The target is an oxidoreductase-like domain-containing protein from Gammaproteobacteria.

Target sequence: MKKPDTRTAMARLIGEIRAALPFDAPETRYCGDDCRFCAPKLLAYLESELEEWEQRLADGGRPDFGDLNRLARSARRIHRALQRNGLLPASAADAGQEHDRQTENEP

Starting nanobody, numbered sequentially rather than by an antibody scheme: QVQLVETGGGLVQPGGSLRLSCTASGFTYIPFYMTWYRQAPGKQRELVAVIFSSDDSTNYTDSVRGRFTISRDNTKNMVYLQMNSLKPEDTAVYYCNVSGDNSWGQGTQVTVSS

This is the structural model for those sequences.
Amino acid sequence: MKKPDTRTAMARLIGEIRAALPFDAPETRYCGDDCRFCAPKLLAYLESELEEWEQRLADGGRPDFGDLNRLARSARRIHRALQRNGLLPASAADAGQEHDRQTENEP
Amino acid sequence: QVQLVETGGGLVQPGGSLRLSCTASGFTYIPFYMTWYRQAPGKQRELVAVIFSSDDSTNYTDSVRGRFTISRDNTKNMVYLQMNSLKPEDTAVYYCNVSGDNSWGQGTQVTVSS
Repeated sequence: MKKPDTRTAMARLIGEIRAALPFDAPETRYCGDDCRFCAPKLLAYLESELEEWEQRLADGGRPDFGDLNRLARSARRIHRALQRNGLLPASAADAGQEHDRQTENEP
Repeated sequence: QVQLVETGGGLVQPGGSLRLSCTASGFTYIPFYMTWYRQAPGKQRELVAVIFSSDDSTNYTDSVRGRFTISRDNTKNMVYLQMNSLKPEDTAVYYCNVSGDNSWGQGTQVTVSS
């Protein structure tokens, strides 16, 4: 039993990540007050991983699905960190959900 | 927390068809791809099919190519697996997954038996 074509899958994943994350947007030049969050460093790290995989694919490399999962996980974590810091448009996966602004500070 | 709910499994005769559904919720990230895996008794979980979020491009393990079709609902985080021409070797618990996330649902049992 053979795996799906992982070279095509990795190329697709790289394209998805480049479309979802703002590698060149000026708003991502932000680091947090205590230096625990730094969008340029996170994005630079992720972009270096993407460039490495692009080069490996160009050289005929064969990723396995573990490689895809690790890259996707890295991208998801960075995407979530940017989202929490207000550096992305809203991209919630919840269908039809609304923030309930009627819940005042009751306690 | 990510929640995954698989449905649509059942008992079917060889040559039959089933359609599996997966609802994924509780995550706040873009799902880059969604997958179906299966696990037969005593075996490791194996990849069956993948669909990418941006253009719905797909890929399949060789043993199901031409018989199974993965698809998704673009307005929801739902993914489907249409299984045709089922064989006894397709008997397994089927699981969906979102971009390699560590959370798993309970799966849905597919049994192909004459």

All structures and outcomes here were computed, and none has been tested experimentally.

## Design 1: S53G and N102H

Binder Ser53 in CDR2 only grazed target Glu16, and Asn102 in CDR3 grazed target Arg73. Against the starting design, S53G with N102H was predicted to make a far poorer binder. No reliable pose emerged, and such light contacts did not explain the loss. The start remained the working design.

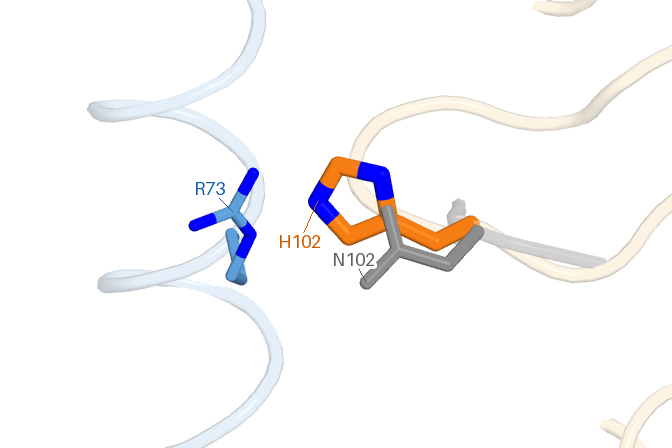
N102H beside target Arg73, with the old side chain gray, the new one orange and the target blue. Only one of the repeated predictions is pictured each time, with dashes for its possible hydrogen bonds; some don't hold up in repeat predictions, and the text doesn't count them.

## Design 2: F27Y and S57N

Binder Phe27 in CDR1 had no stable contact, while Ser57 in CDR2 brushed target Arg12. As modeled, the replacements left binding about the same and were not kept. Asn57 packed against Arg12, and binder Asn102 gained a hydrogen bond to target Arg73, so extra contacts alone were no guarantee of improvement.

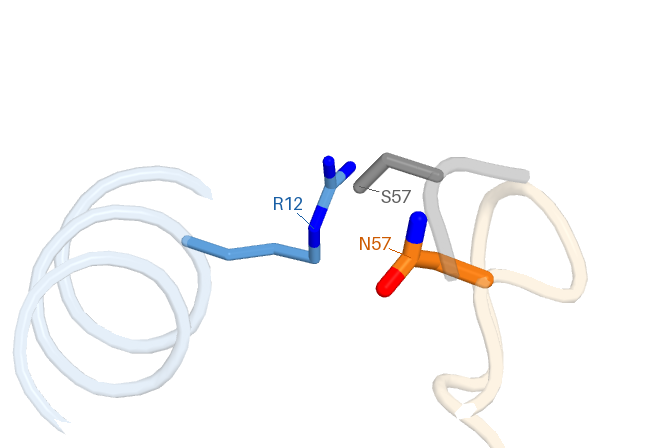
S57N beside target Arg12.

## Design 3: F32I and F52G

Binder Phe32 in CDR1 lay against target Leu13, Glu16, Ile17, Ala20, Ala75 and Arg76. Phe52 in CDR2 covered target Ala9, Arg12, Leu13 and Glu16. The computed outcome was strongly negative for binding, with no dependable pose. Removing both rings probably stripped much of the nonpolar packing from the target's helices.

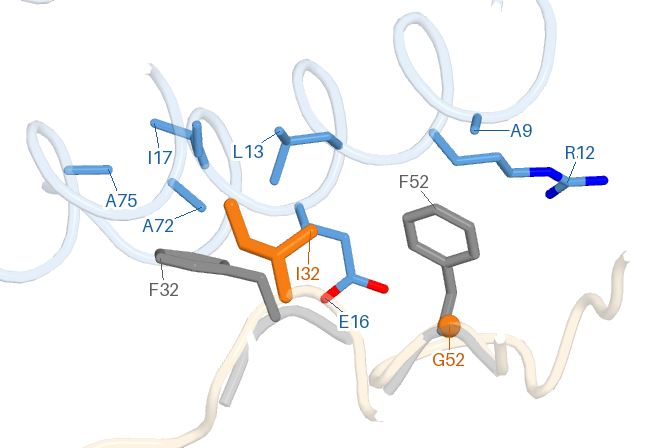
F32I and F52G overlaid on the earlier pose, near target Arg12, Leu13, Glu16 and Ile17.

## Design 4: S57A and S99T

Binder Ser57 lightly touched target Arg12, while Ser99 in CDR3 packed against target Arg76 and made a backbone hydrogen bond to it. Binding was expected to fall sharply, and the complex could not be placed confidently. Since position 57 had tolerated asparagine, I suspected crowding by threonine's extra methyl group, though neither replacement was isolated.

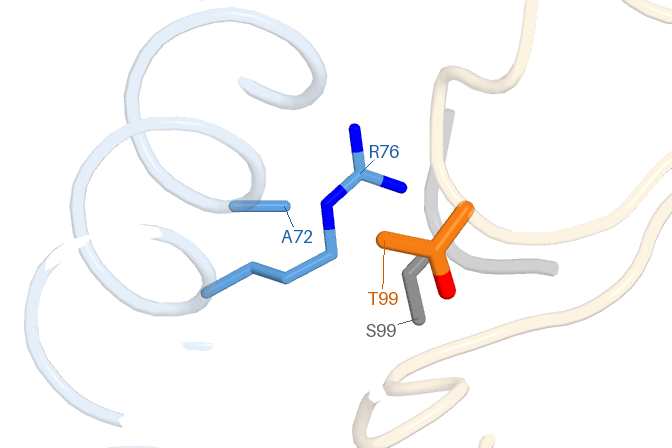
S99T near target Ala72 and Arg76.

## Design 5: T28Y and D55Y

Binder Thr28 in CDR1 skimmed target Arg80 and Gln83. Asp55 in CDR2 formed a salt bridge with target Arg12, close to the like charge of target Glu16. The prediction was that the two tyrosines weakened binding. The pose was uncertain, but losing the salt bridge may have outweighed any relief from repulsion.

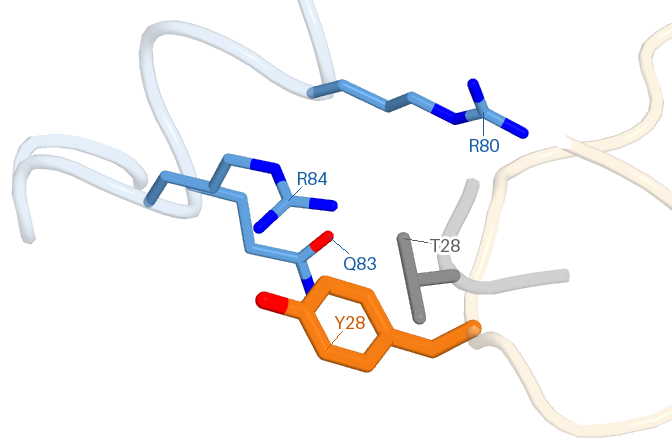
T28Y near target Arg80, Gln83 and Arg84.

## Design 6: F27L and D55W

Binder Phe27 had no steady partner, whereas Asp55 paired with target Arg12. Relative to the working design, this one was computed to be far worse. It gave no trustworthy pose. Tryptophan is bulky and uncharged, so it plausibly made a poor substitute for a small acid beside arginine.

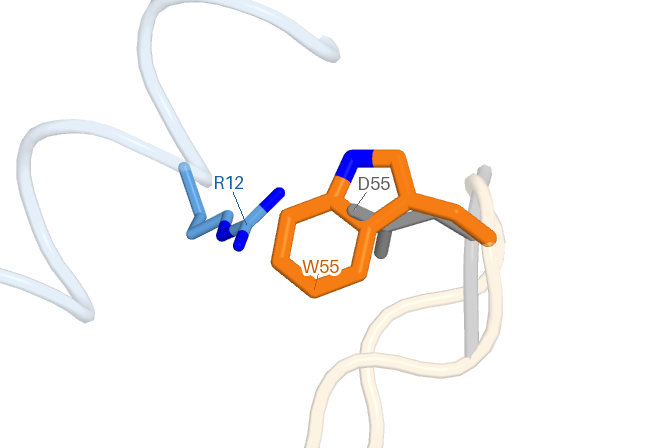
D55W overlaid on the earlier pose, beside target Arg12.

## Design 7: T28I and D101F

Binder Thr28 just reached target Arg80 and Gln83, and Asp101 in CDR3 made a salt bridge with target Arg76. The replacements were predicted to leave a much poorer binder than the working design. The new contacts were unresolved, but removing the countercharge to Arg76 was a likely cost.

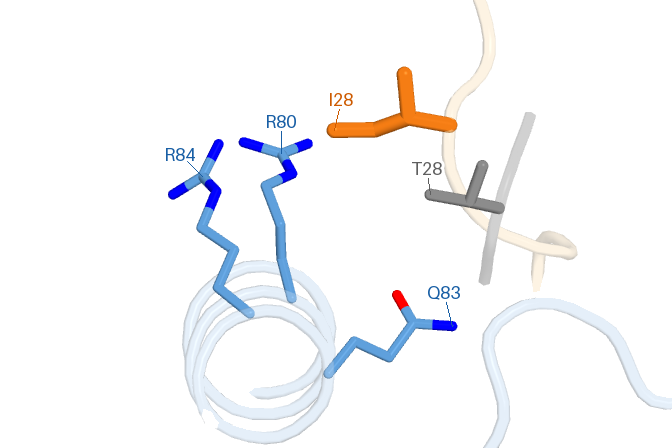
T28I near target Arg80, Gln83 and Arg84.

## Design 8: F32L and S54N

Binder Phe32 sat between the target helices carrying Leu13 and Ala75. Ser54 in CDR2 hydrogen-bonded to target Glu16 through both backbone and side chain. In the model, the pair appeared to impair binding severely, leaving no settled pose. Leucine may have underfilled the ring's space, or the longer asparagine may have misaligned the bonds to Glu16.

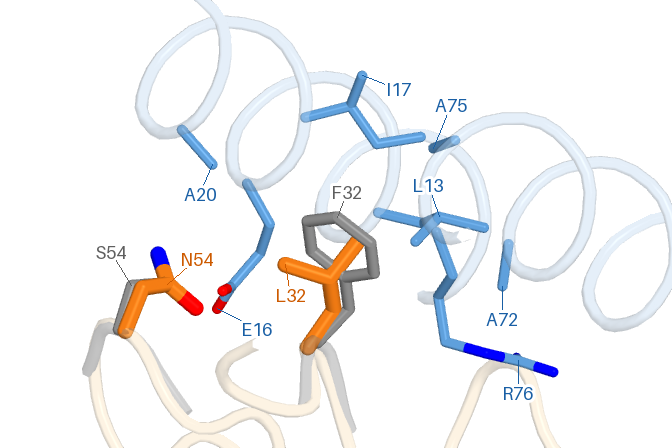
F32L and S54N overlaid on the earlier pose, near target Leu13, Glu16, Ile17 and Ala75.

## Design 9: T28N and G100N

Binder Thr28 had only glancing contact with target Arg80 and Gln83, as did Gly100 in CDR3 with target Asn69 and Arg76. The computed effect on binding was heavily negative, and the pose was unreliable. The contacts offered little explanation, although CDR3 may have needed glycine's backbone freedom.

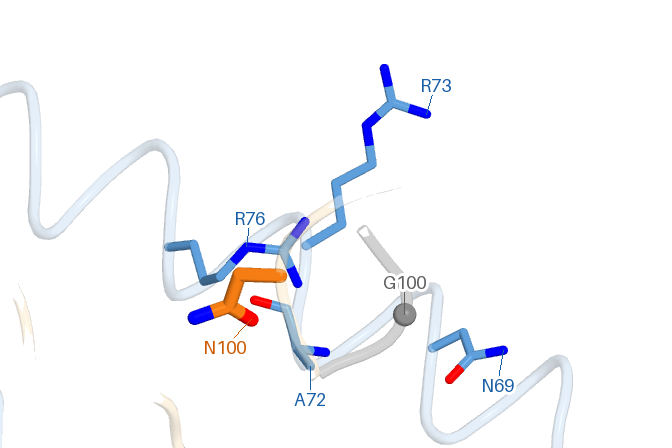
G100N overlaid on the earlier pose, near target Asn69, Ala72, Arg73 and Arg76.

## Design 10: I30F and F32M

Binder Ile30 in CDR1 rested on target His79, and Phe32 occupied the patch around target Leu13, Ile17 and Ala75. The model expected binding to drop steeply and found no convincing pose. Flexible methionine may have been a poor stand-in for a flat ring, and phenylalanine may have crowded position 30.

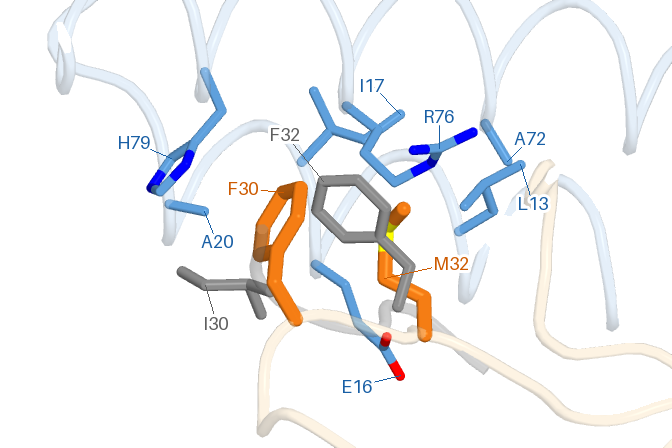
I30F and F32M near target Leu13, Ile17, Arg76 and His79.

## Design 11: F52W and N102D

Binder Phe52 covered target Ala9, Arg12, Leu13 and Glu16, while Asn102 hardly reached target Arg73. The prediction was that these replacements strengthened binding, and this became the working design.

Trp52 kept those partners and also reached target Leu68. Asp102 formed salt bridges with target Arg73 and Arg77, although binder Asn59 lost its hydrogen bond to the backbone of target Asp5. A larger ring spanning the helices and an acid facing arginines were both plausible gains, but their shares could not be separated.

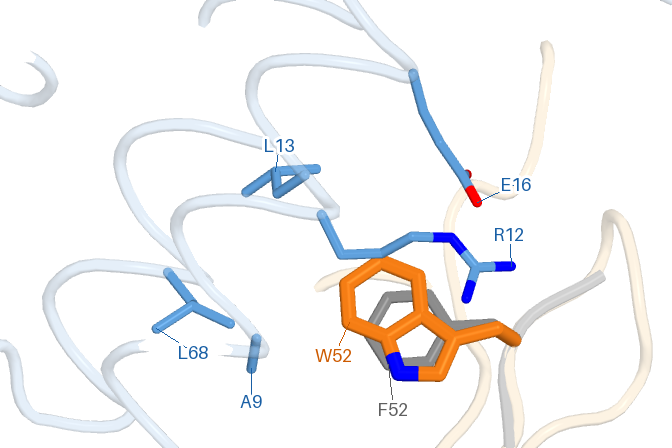
F52W with the old binder overlaid on the new pose, near target Ala9, Arg12, Leu13, Glu16 and Leu68.

## Design 12: F27H and Y29S

In the binder's CDR1, Phe27 made no lasting contact and Tyr29 leaned on target Arg76. Compared with the working design, this one was computed to be better, and both replacements were carried forward. His27 had no steady partner either, and Ser29 still packed against Arg76. The contacts did not explain the gain, but suggested that position 29 needed no ring.

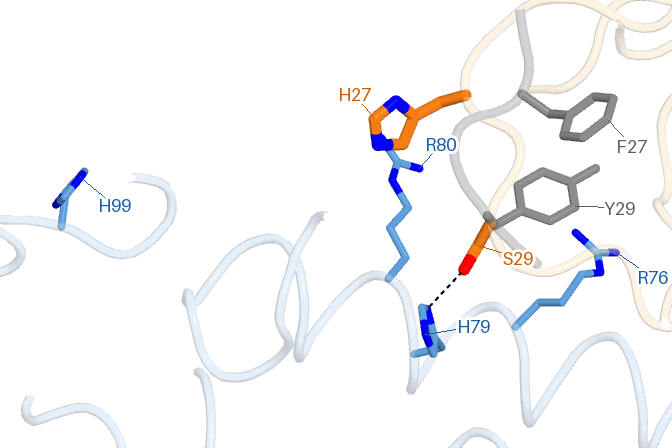
F27H and Y29S near target Arg76, His79 and Arg80.

## Design 13: F32D and N59Q

Binder Phe32 now touched target Leu13, Glu16, Ile17, Ala72, Ala75 and Arg76, and Asn59 in CDR2 touched target Pro4. The pair was predicted to give a far poorer binder than the working design, with no credible pose. Aspartate probably suffered from bringing a charge into a largely nonpolar site beside the acidic Glu16.

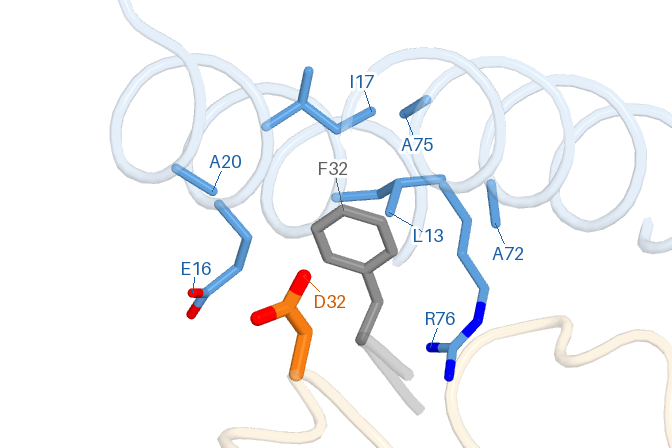
F32D near target Leu13, Glu16, Ile17 and Ala75.

## Design 14: S29G and P31V

In the binder's CDR1, Ser29 lay against target Arg76, and Pro31 had no consistent contact. As modeled, the replacements enhanced binding, and both joined the working design.

Gly29 only brushed Arg76, and Val31 made no steady contact. Their neighbors changed, however: binder Thr28 and Ile30 gained backbone hydrogen bonds to Arg76, and Ile30 also packed against it, while binder Tyr33 lost its packing against target Leu68. Adding glycine and removing proline probably freed the loop to present its backbone to the arginine.

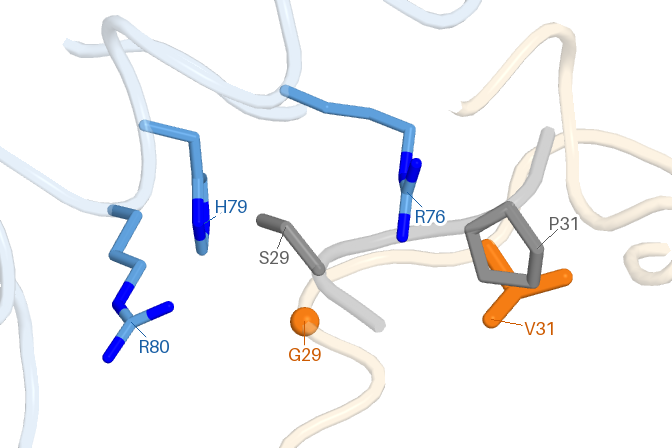
S29G and P31V near target Arg76, His79 and Arg80.

## Design 15: F32V and D55E

Binder Phe32 spanned the target helices from Leu13 to Arg76, and Asp55 held its salt bridge to target Arg12. Against the working design, the computed outcome was strongly negative.

Val32 reached only target Leu13 and Glu16, and Glu55 had no stable contact despite keeping the charge. Binder Trp52 lost target Arg12 and Leu13, while binder Ile30 moved from target Arg76 to Ala20 and Ala75. Valine was probably too small, and glutamate perhaps too long, to preserve the arrangement.

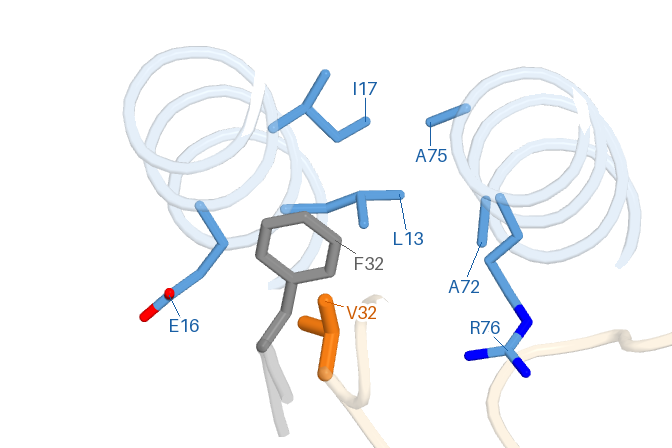
F32V near target Leu13, Glu16, Ile17 and Arg76.

## Design 16: F32T and S99G

Binder Phe32 filled its site around target Leu13 and Ile17, while Ser99 now only skimmed target Asn69, Ala72, Arg73 and Arg76. Binding was expected to fall a long way, and no firm pose emerged. Small, polar threonine likely failed to replace the ring's packing, and glycine may also have loosened CDR3.

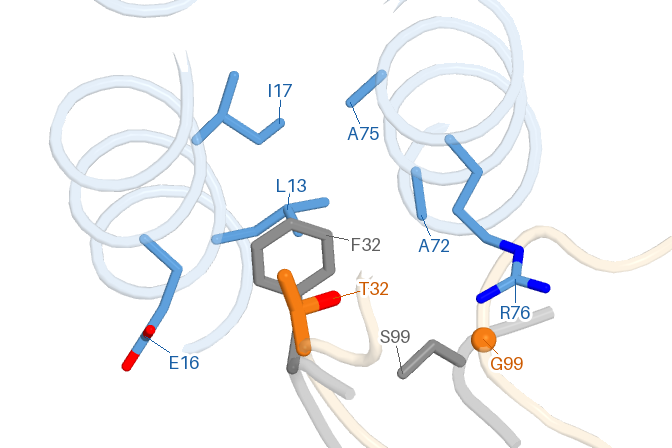
F32T and S99G near target Leu13, Ile17, Ala72 and Arg76.

## Design 17: H27F and G29F

Binder His27 by now rested against target Arg80, and Gly29 grazed target Arg76. The prediction was that the two phenylalanines weakened binding.

Phe27 made no steady contact. Phe29 packed against Arg76, but binder Thr28 and Ile30 lost their backbone hydrogen bonds to that arginine, and Ile30 lost its packing there. A ring at position 29 seemed to displace more useful interactions than it supplied.

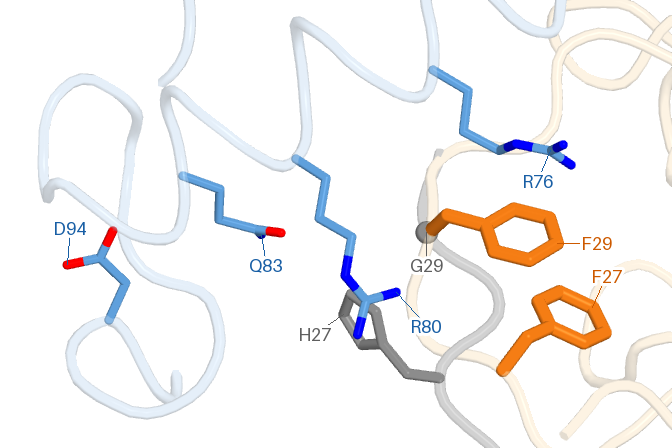
H27F and G29F near target Arg76, Arg80 and Gln83.

## Design 18: I30T and D101L

Binder Ile30 touched target Arg76 and His79, with a backbone hydrogen bond to the former. Binder Asp101 packed against Arg76 and formed a salt bridge with it. Relative to the working design, this one was computed to be worse.

Thr30 hydrogen-bonded to His79, and the Leu101 backbone to target Asn69, but neither held Arg76. Binder Phe32 lost Arg76 too, and Tyr33 lost hydrogen bonds to target Leu68 and Asn69. New bonds, including one from the binder's His27 backbone to Arg76, apparently did not compensate.

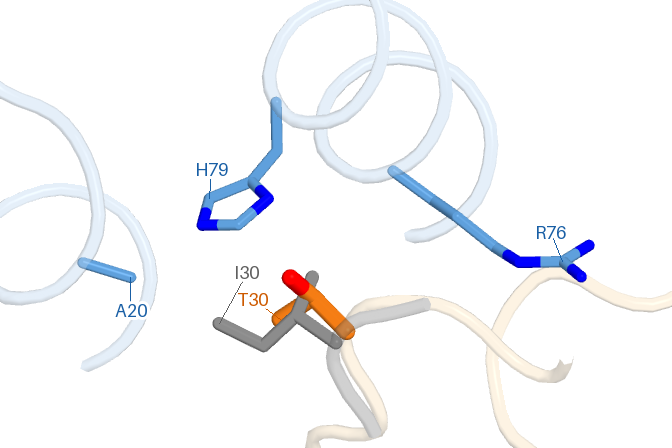
I30T near target Ala20, Arg76 and His79.

## Design 19: I30Y and Y33M

Binder Ile30 engaged target Arg76 and His79. Tyr33 in CDR1 packed against target Leu13, Phe65 and Ala72, and hydrogen-bonded to target Asn69 and the backbone of Leu68 and Asn69. The replacements were predicted to leave a far poorer binder.

The pose shifted, with Tyr30 on target Ala20 and His79, and Met33 scarcely reaching Leu68 and Ala72. Binder Thr35 and Val50 both lost target Phe65. Methionine probably could not reproduce tyrosine's combination of ring packing and hydrogen bonding, though bulk at position 30 may have contributed.

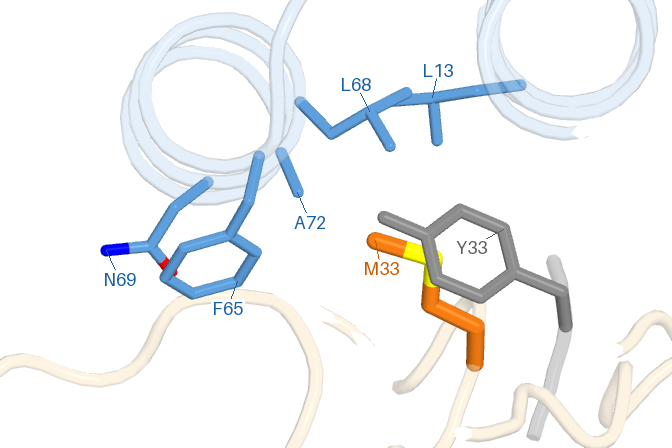
Y33M near target Leu13, Phe65, Leu68, Asn69 and Ala72.

## The best design and what the predictions favored

Design 14 was the best overall, predicted to bind far better than the start. It carried F27H, Y29G, P31V, F52W and N102D.

Final sequence: QVQLVETGGGLVQPGGSLRLSCTASGHTGIVFYMTWYRQAPGKQRELVAVIWSSDDSTNYTDSVRGRFTISRDNTKNMVYLQMNSLKPEDTAVYYCNVSGDDSWGQGTQVTVSS

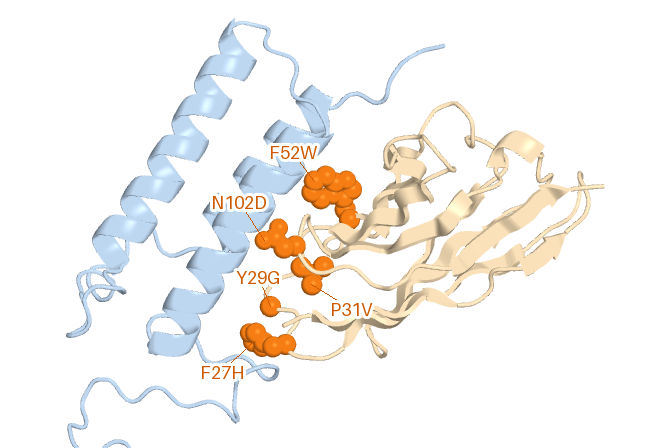
The final complex, with the target pale blue, the binder pale orange and side chains that differ from the start as orange spheres.

The predictions favored an aromatic core on the binder: Phe32 against target Leu13, Ile17 and Ala75, Tyr33 at target Phe65 and Asn69, and Trp52 reaching from target Ala9 to Leu68. Binder Thr35, Leu47 and Val50 completed the packing around Phe65.

Around that core, they favored short acids facing arginines, with binder Asp55, Asp101 and Asp102 meeting target Arg12, Arg76 and Arg73 respectively. Binder Ser54 supplied a small hydrogen-bonding group for target Arg12 and Glu16. In CDR1, Gly29 with Val31 appeared to let the backbone engage Arg76.

The predictions argued against replacing Phe32 or Tyr33, removing those acids, putting rings at positions 29 or 30, or disturbing Ser99 and Gly100. Every design paired two replacements, so these preferences remained inferences. The best supported was Phe32, since every design that replaced it was predicted to be far worse.